Designing a minibinder against a fructose-specific PTS IIA component

How can a small helical protein cover a surface where leucine, isoleucine and methionine lie among serines, histidines and charged side chains? Burying nonpolar groups is generally favorable, but a polar group stripped of water needs a new partner. This is the problem posed by our target, the fructose-specific IIA component of the PTS system from Bacilli.

Target sequence: MKISNLINEDRIIFDNRIQTKELLFEKVAEVLVKEGSITNTKKFIRDLYKREEETSTGIEAGFGIPHAKSKYVKEPLIVFVHSDIINDYFGLDDSPIECSFLIGVPKKATDVHLQILSELSRKLMDEKFREKLKNSKNKNEIITILSN

Starting binder, 93 residues: MSREELKEKLKTALKIVVATWPQLSGVTDEEVDDHVDRVVDLLSDDMSNEEKWEIIAKHFVRFIMSKMGISLSNERGRRLFSKLLKMMLIMIS

Here is the predicted structure of the unmutated complex.
């Protein structure tokens, strides 16, 4: 599965006003409902929080992978967010998150969900990949990096 | 979930992980099946769910790192282990 097939220009967000997990989830849900990819913003956000309560989804070096299986998601999707430092979201290395891959899948898409997480985990182990994303200034750079 | 159901779920999960990582292209379904069977056999009814998932995730990460030829004897390998452990727990639990 190619991650680039699940993301498009509208699913790439640069917004340094995002400084909390709540703002992160609200901004992403706003984008997704506007494009018709989710059917209920409040319920999708609730599903994201419910998942986060099980185990934090912050990884390291400023990267997080917040995610949910949700009946309010029509098809598998990924939203990349380049934010400011998120004050209540941390990785294993105690670094605050500033880049997020937010993942939504339909409730019964367990294998697809695991494929996305596995592929993204593989890419995020590459320091050059992480640094290219952090240093990106626009959506076209992100699309180019994810298409590699 | 029965022990047999857990084995099948974990075999599917580890095969998906192996299939999505090019460095693991030489790993066979039989190797995955055998590894999962051995790991689940380490679990006892006395363990909490948290203990069981930690044992499973640790063994899966060691399996993956071994197949990639990455040693735990240096700091770089130990840092990779910690990151992979968190990612594995996210993926399988």
């Amino acid at each position: 599965m190619k991650i680039s097939n699940l993301i498009n220009e509208d699913r790439i967000i640069f917004d340094n006003r995002i400084q909390t997990k709540e703002l992160l989830f609200e901004k992403v849900a706003e984008v997704l409902v506007k494009e018709g990819s989710i059917t209920n913003t409040k319920k999708f956000i609730r599903d994201l929080y419910k998942r986060e309560e099980e185990t934090s989804t912050g990884i390291e070096a400023g990267f997080g992978i917040p995610h949910a299986k949700s009946k309010y998601v029509k098809e598998p999707l990924i939203v990349f967010v380049h934010s400011d430092i998120i004050n209540d979201y941390f990785g294993l290395d105690d670094s605050p998150i500033e880049c997020s891959f937010l993942i939504g899948v339909p409730k019964k898409a367990t294998d697809v969900h695991l494929q996305i997480l596995s592929e993204l985990s593989r890419k995020l182990m590459d320091e050059k990949f992480r640094e290219k994303l952090k240093n990106s200034k626009n959506k076209n750079e992100i699309i180019t990096i994810l298409s590699n | 979930m029965s022990r047999e159901e857990l084995k099948e779920k974990l075999k599917t999960a580890l095969k998906i992980v192996v299939a999505t990582w090019p460095q693991l292209s030489g790993v066979t379904d039989e190797e995955v099946d055998d590894h999962v069977d051995r790991v689940v056999d380490l679990l006892s009814d006395d363990m909490s769910n948290e203990e069981k998932w930690e044992i499973i995730a640790k063994h899966f990460v060691r399996f993956i790192m071994s197949k990639m030829g990455i040693s735990l004897s240096n700091e770089r390998g130990r840092r990779l282990f910690s990151k992979l452990l968190k990612m594995m727990l996210i993926m399988i639990s």

All structures and effects on binding here come from computation, not experiment.

At the start, the binder meets the target through helix 1, the loop after it, and helix 4. Each trial modifies the parent, the best design so far, and its substitutions are carried forward only if predicted binding improves.

1. What happens with L84V+M91F in helix 4? Predicted binding is reduced. The pose shifts: the smaller V84 leaves target M125 for I59, L117 and S121, while the aromatic F91 keeps target L114 but trades L117 and S118 for K69 and H113. Binder K83 loses its salt bridge to target E60, a loss the new packing may not repay.

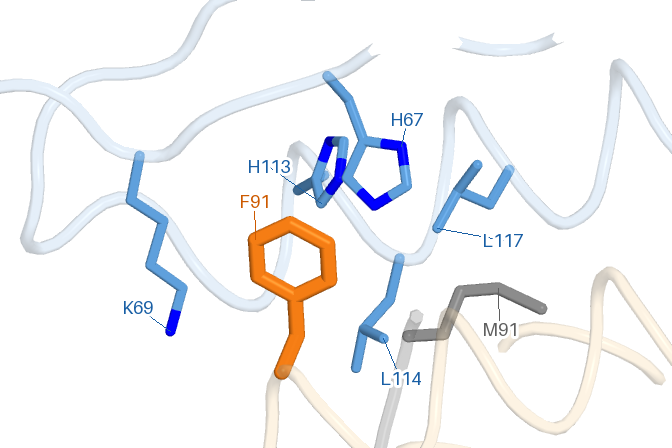
M91F near target K69, H113 and L114, with the old binder laid onto the new pose, the old side chain gray, the new one orange and target residues blue. Each close-up shows one of several predicted models, with close polar atoms joined by dashes; the discussion ignores those that don't recur across predictions.

2. How does helix 1 respond to A13R+V17A? The pair is expected to hurt badly. In the parent, A13 only grazes target L114, and V17 only grazes target S118. Arginine may crowd the interface or alanine may weaken the fold, but the variant has no reliable pose in which to check.

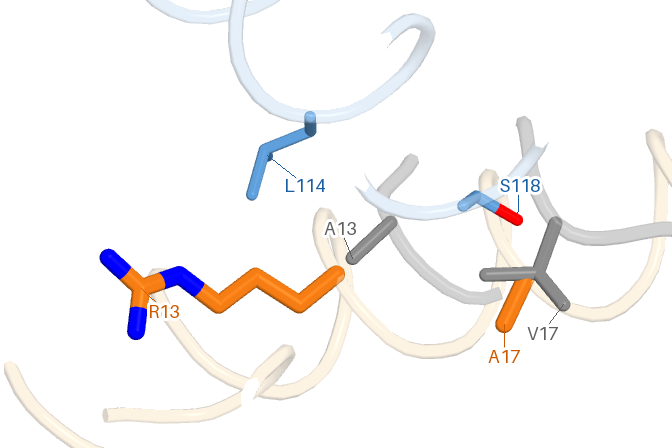
A13R+V17A, with target L114 and S118.

3. What about W21A+Q23E in the loop? Predicted binding falls sharply. Binder W21 normally hydrogen-bonds to the side chain and backbone of target S118 and lies against R122 and M125, whereas binder Q23 hardly reaches R122. Losing the ring is the likelier cause, although the substitutions come together and the variant cannot be placed with confidence.

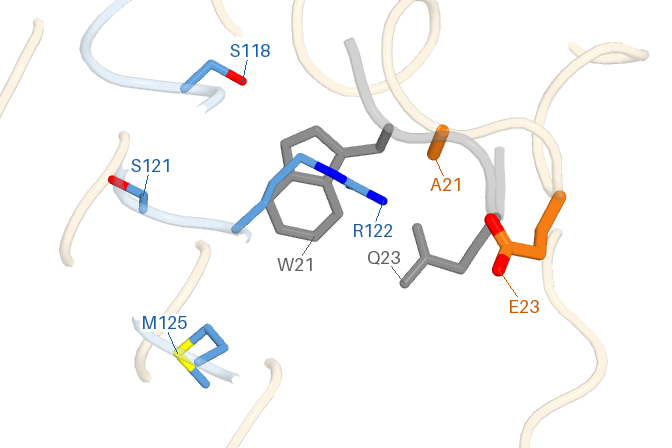
W21A+Q23E, with target S118, R122 and M125.

4. Does T20D+K83R help or hurt? It is expected to hurt. D20 keeps threonine's hydrogen bond to target S118 and replaces a backbone hydrogen bond to R122 with a salt bridge. R83, like lysine, pairs with target E60 near the like-charged R130. Binder M91 loses target L114, and the new salt bridge may not cover the cost of dehydrating aspartate.

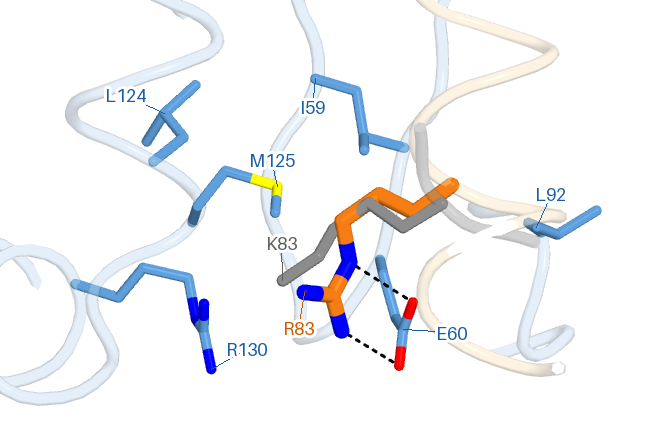
K83R, with target E60, M125 and R130.

5. What follows from T20I+W21F? Predicted binding is greatly reduced. Both new side chains rest against the target, but neither can make its predecessor's hydrogen bonds to target S118. The pose also shifts, parting binder K83 from target E60. Leaving S118 without either partner plausibly contributes.

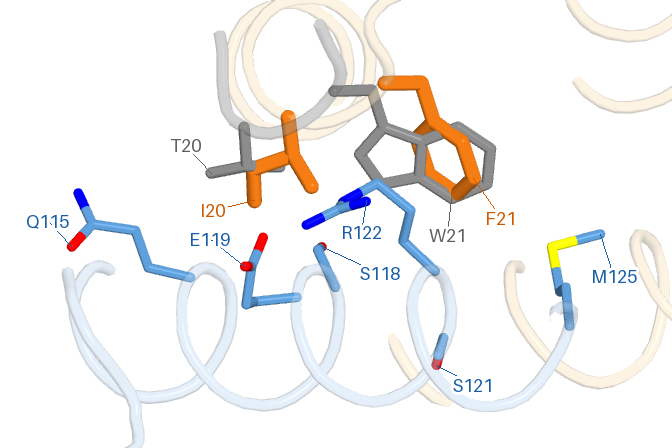
T20I+W21F, with target Q115, S118, R122 and M125.

6. Where does K83R+M91Q lead? Predicted binding is greatly improved, and this becomes the parent. In a shifted pose, R83 leaves target E60 and the nearby positive R130, lies against S56 and L92, and hydrogen-bonds to the G58 backbone. Binder R76 takes over the E60 salt bridge. Q91 retains methionine's contacts with target L114 and L117, gives up S118, and adds a hydrogen bond to H113 and a backbone hydrogen bond with K69. Better polar pairing probably matters, but neither substitution can take the credit alone.

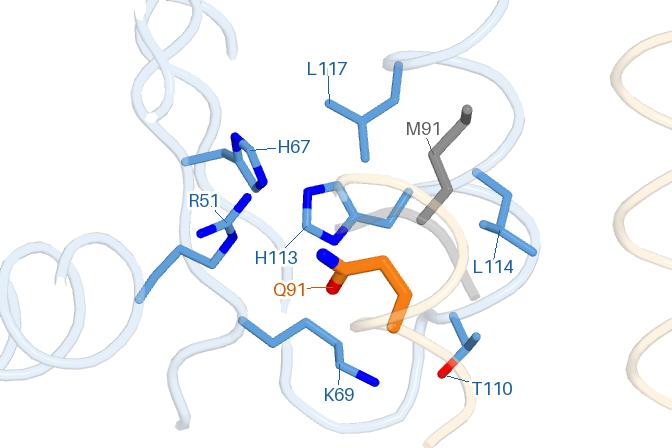
M91Q near target K69, H113, L114 and L117, with the old binder laid onto the new pose.

7. What if R76N+R79L replaces two arginines? This is expected to hurt. N76 makes no lasting target contact, so the salt bridge to target E60 disappears, while L79 brushes target L92 as lightly as arginine does. The missing charge pair is the simplest explanation.

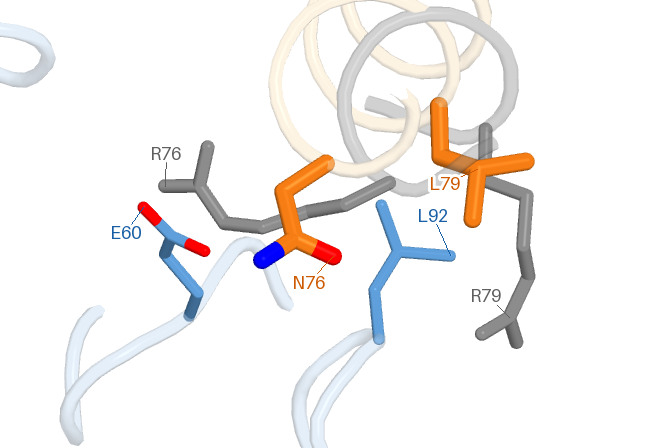
R76N+R79L, with target E60 and L92.

8. How does I16L+R83Q fare? Predicted binding drops steeply. L16 still meets target L114 and Q115, and Q83 keeps target G58 and L92 while hydrogen-bonding to the S56 backbone. Binder P22, L84 and Q91 lose some packing, but the contacts do not readily explain so large a fall.

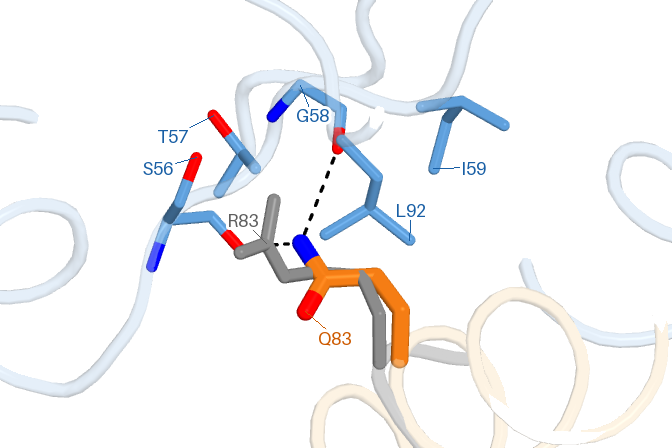
R83Q, with target S56, G58 and L92.

9. What comes of I56A+Q91E? It is expected to hurt considerably. E91 gains a salt bridge to target R51 and moves a hydrogen bond from H113 to H67, but loses L114 and L117. Binder position 56, in helix 3, has no persistent target contact before or after, so any harm from alanine would presumably act through the fold.

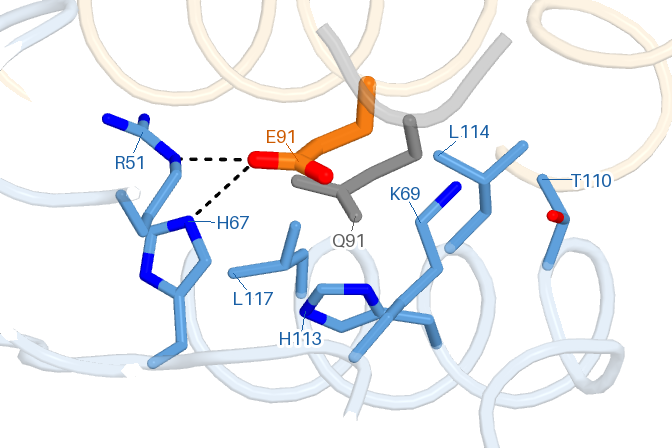
Q91E, with target R51, H67, K69 and H113.

10. And R79Q+I92A? Predicted binding is much reduced. Position 79 still only skims target L92, and binder A92 settles against target L114, which isoleucine scarcely reaches. However, binder M87, M88 and I90 lose target H67, L114 and R51, respectively, suggesting that the end of helix 4 sits less well.

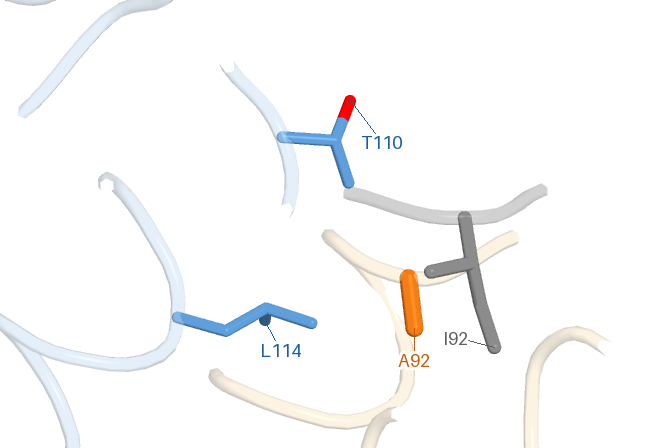
I92A, with target T110 and L114.

11. What does R76N+R79Y do? It strongly reduces predicted binding. Tyrosine makes fuller contact with target L92 than arginine does, but N76 again forfeits target E60, and binder R83, I90 and Q91 lose some packing. Together with trial 7, this points to the value of R76 without isolating it.

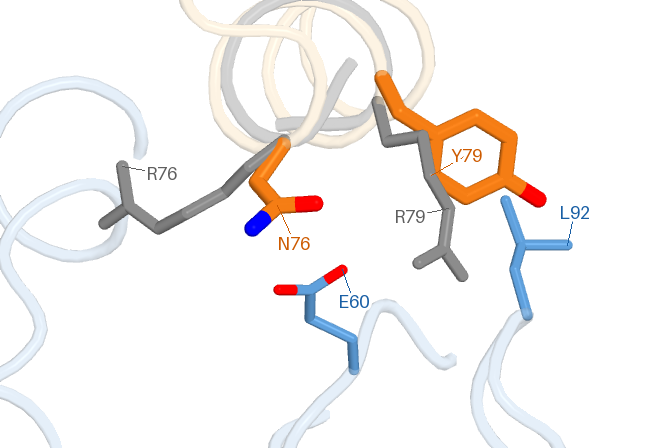
R76N+R79Y near target E60 and L92, with the old binder laid onto the new pose.

12. How does the interface take I16V+R83E? The pair is expected to hurt severely. V16 preserves contact with target L114 and Q115, but E83 holds only target L92, losing S56 and the G58 hydrogen bond. That fits a need for a donor toward the target backbone, which a carboxylate cannot supply, though valine may share the blame.

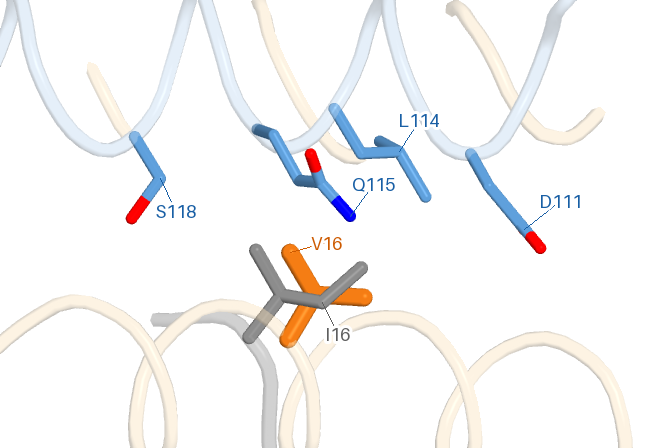
I16V, with target L114 and Q115.

13. What is the effect of I16K+P22S? Predicted binding is far lower. In the parent, I16 covers target L114 and Q115, and P22 leans on target R122. No dependable pose emerges for the variant, so a charge beside leucine and a looser loop remain only possible causes.

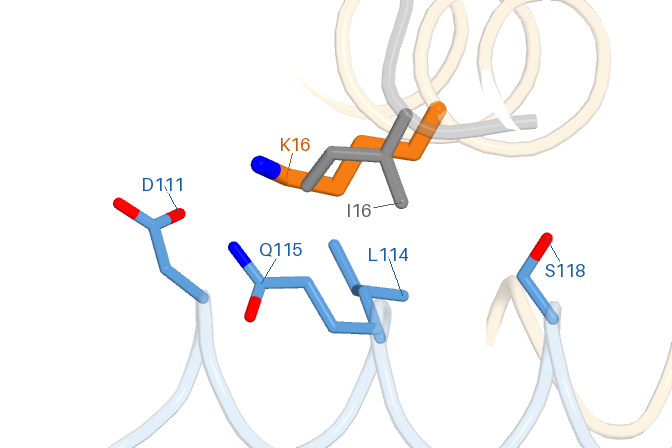
I16K, with target D111, L114 and Q115.

14. What about A57E+M88L? It is expected to help, and becomes the new parent. L88 touches the same target residues as methionine, L114, L117 and S118, while binder position 57 still has no stable target contact. Leucine may fit with less loss of flexibility, or glutamate may favor helix 3, but the contacts do not settle it.

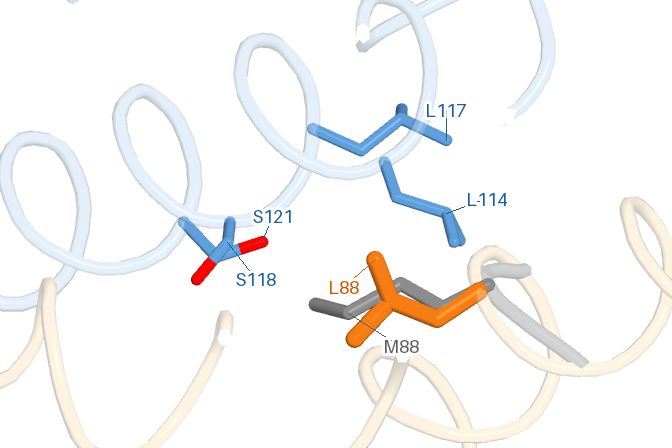
M88L, with target L114, L117 and S118.

15. How does W21F+E31Q compare? Predicted binding is essentially unchanged, so the parent stays. F21 keeps tryptophan's packing against target R122 and M125, and binder position 31 remains without a steady target partner. Both binder positions 20 and 21 lose their hydrogen bonds to target S118. Here the ring seems to matter more than those bonds, so their loss alone may not explain trial 5.

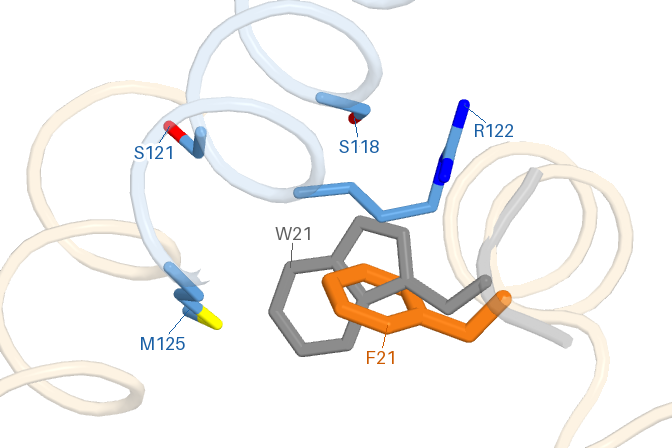
W21F, with target S118, R122 and M125.

16. What happens with W21F+Q91E? Predicted binding stays about level, and the parent is retained. F21 again keeps the packing without the hydrogen bonds. E91 preserves glutamine's bonds to target K69 and H113, loses L117 and gains a salt bridge to R51. Glutamate thus appears tolerable, which casts suspicion on I56A in trial 9, although the parents differ.

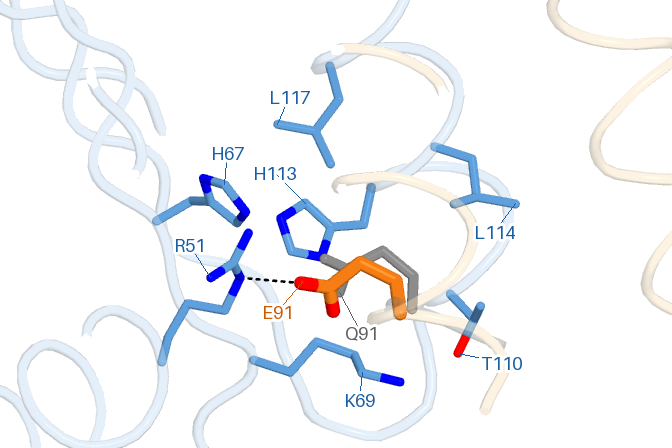
Q91E, with target R51, K69, H113 and L114.

The best design comes from trial 14. It carries A57E+K83R+M88L+M91Q, and its predicted binding is greatly improved over the start, with a confidently modelled interface.

Final sequence: MSREELKEKLKTALKIVVATWPQLSGVTDEEVDDHVDRVVDLLSDDMSNEEKWEIIEKHFVRFIMSKMGISLSNERGRRLFSRLLKMLLIQIS

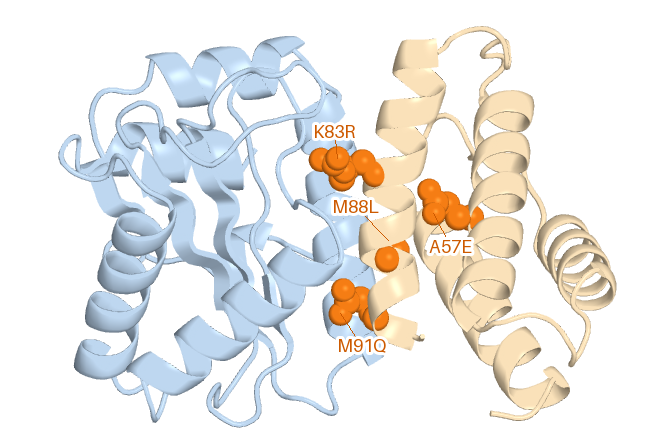
The whole final complex, with the target pale blue, the binder pale orange and the side chains that differ from the start as orange spheres.

What, then, does this target want? The predictions favor nonpolar side chains around target L114, supplied by binder I16 and L88, and against target I59, supplied by binder L84 and M87. They favor an aromatic ring at binder position 21 over target R122 and M125, with either tryptophan or phenylalanine serving in the final design. Around this packing, helix 4 provides polar partners: R76 for target E60, R83 for the target G58 backbone, and glutamine or glutamate at position 91 for target K69 and H113.

The predictions disfavor variants that remove the ring at binder position 21, replace R76 or R83, or shrink V17, I56, L84 or I92, as well as every tested replacement of I16 or T20. Because the substitutions come in pairs, each of these preferences is an inference, and an added contact is best judged alongside whatever the rest of the interface gives up.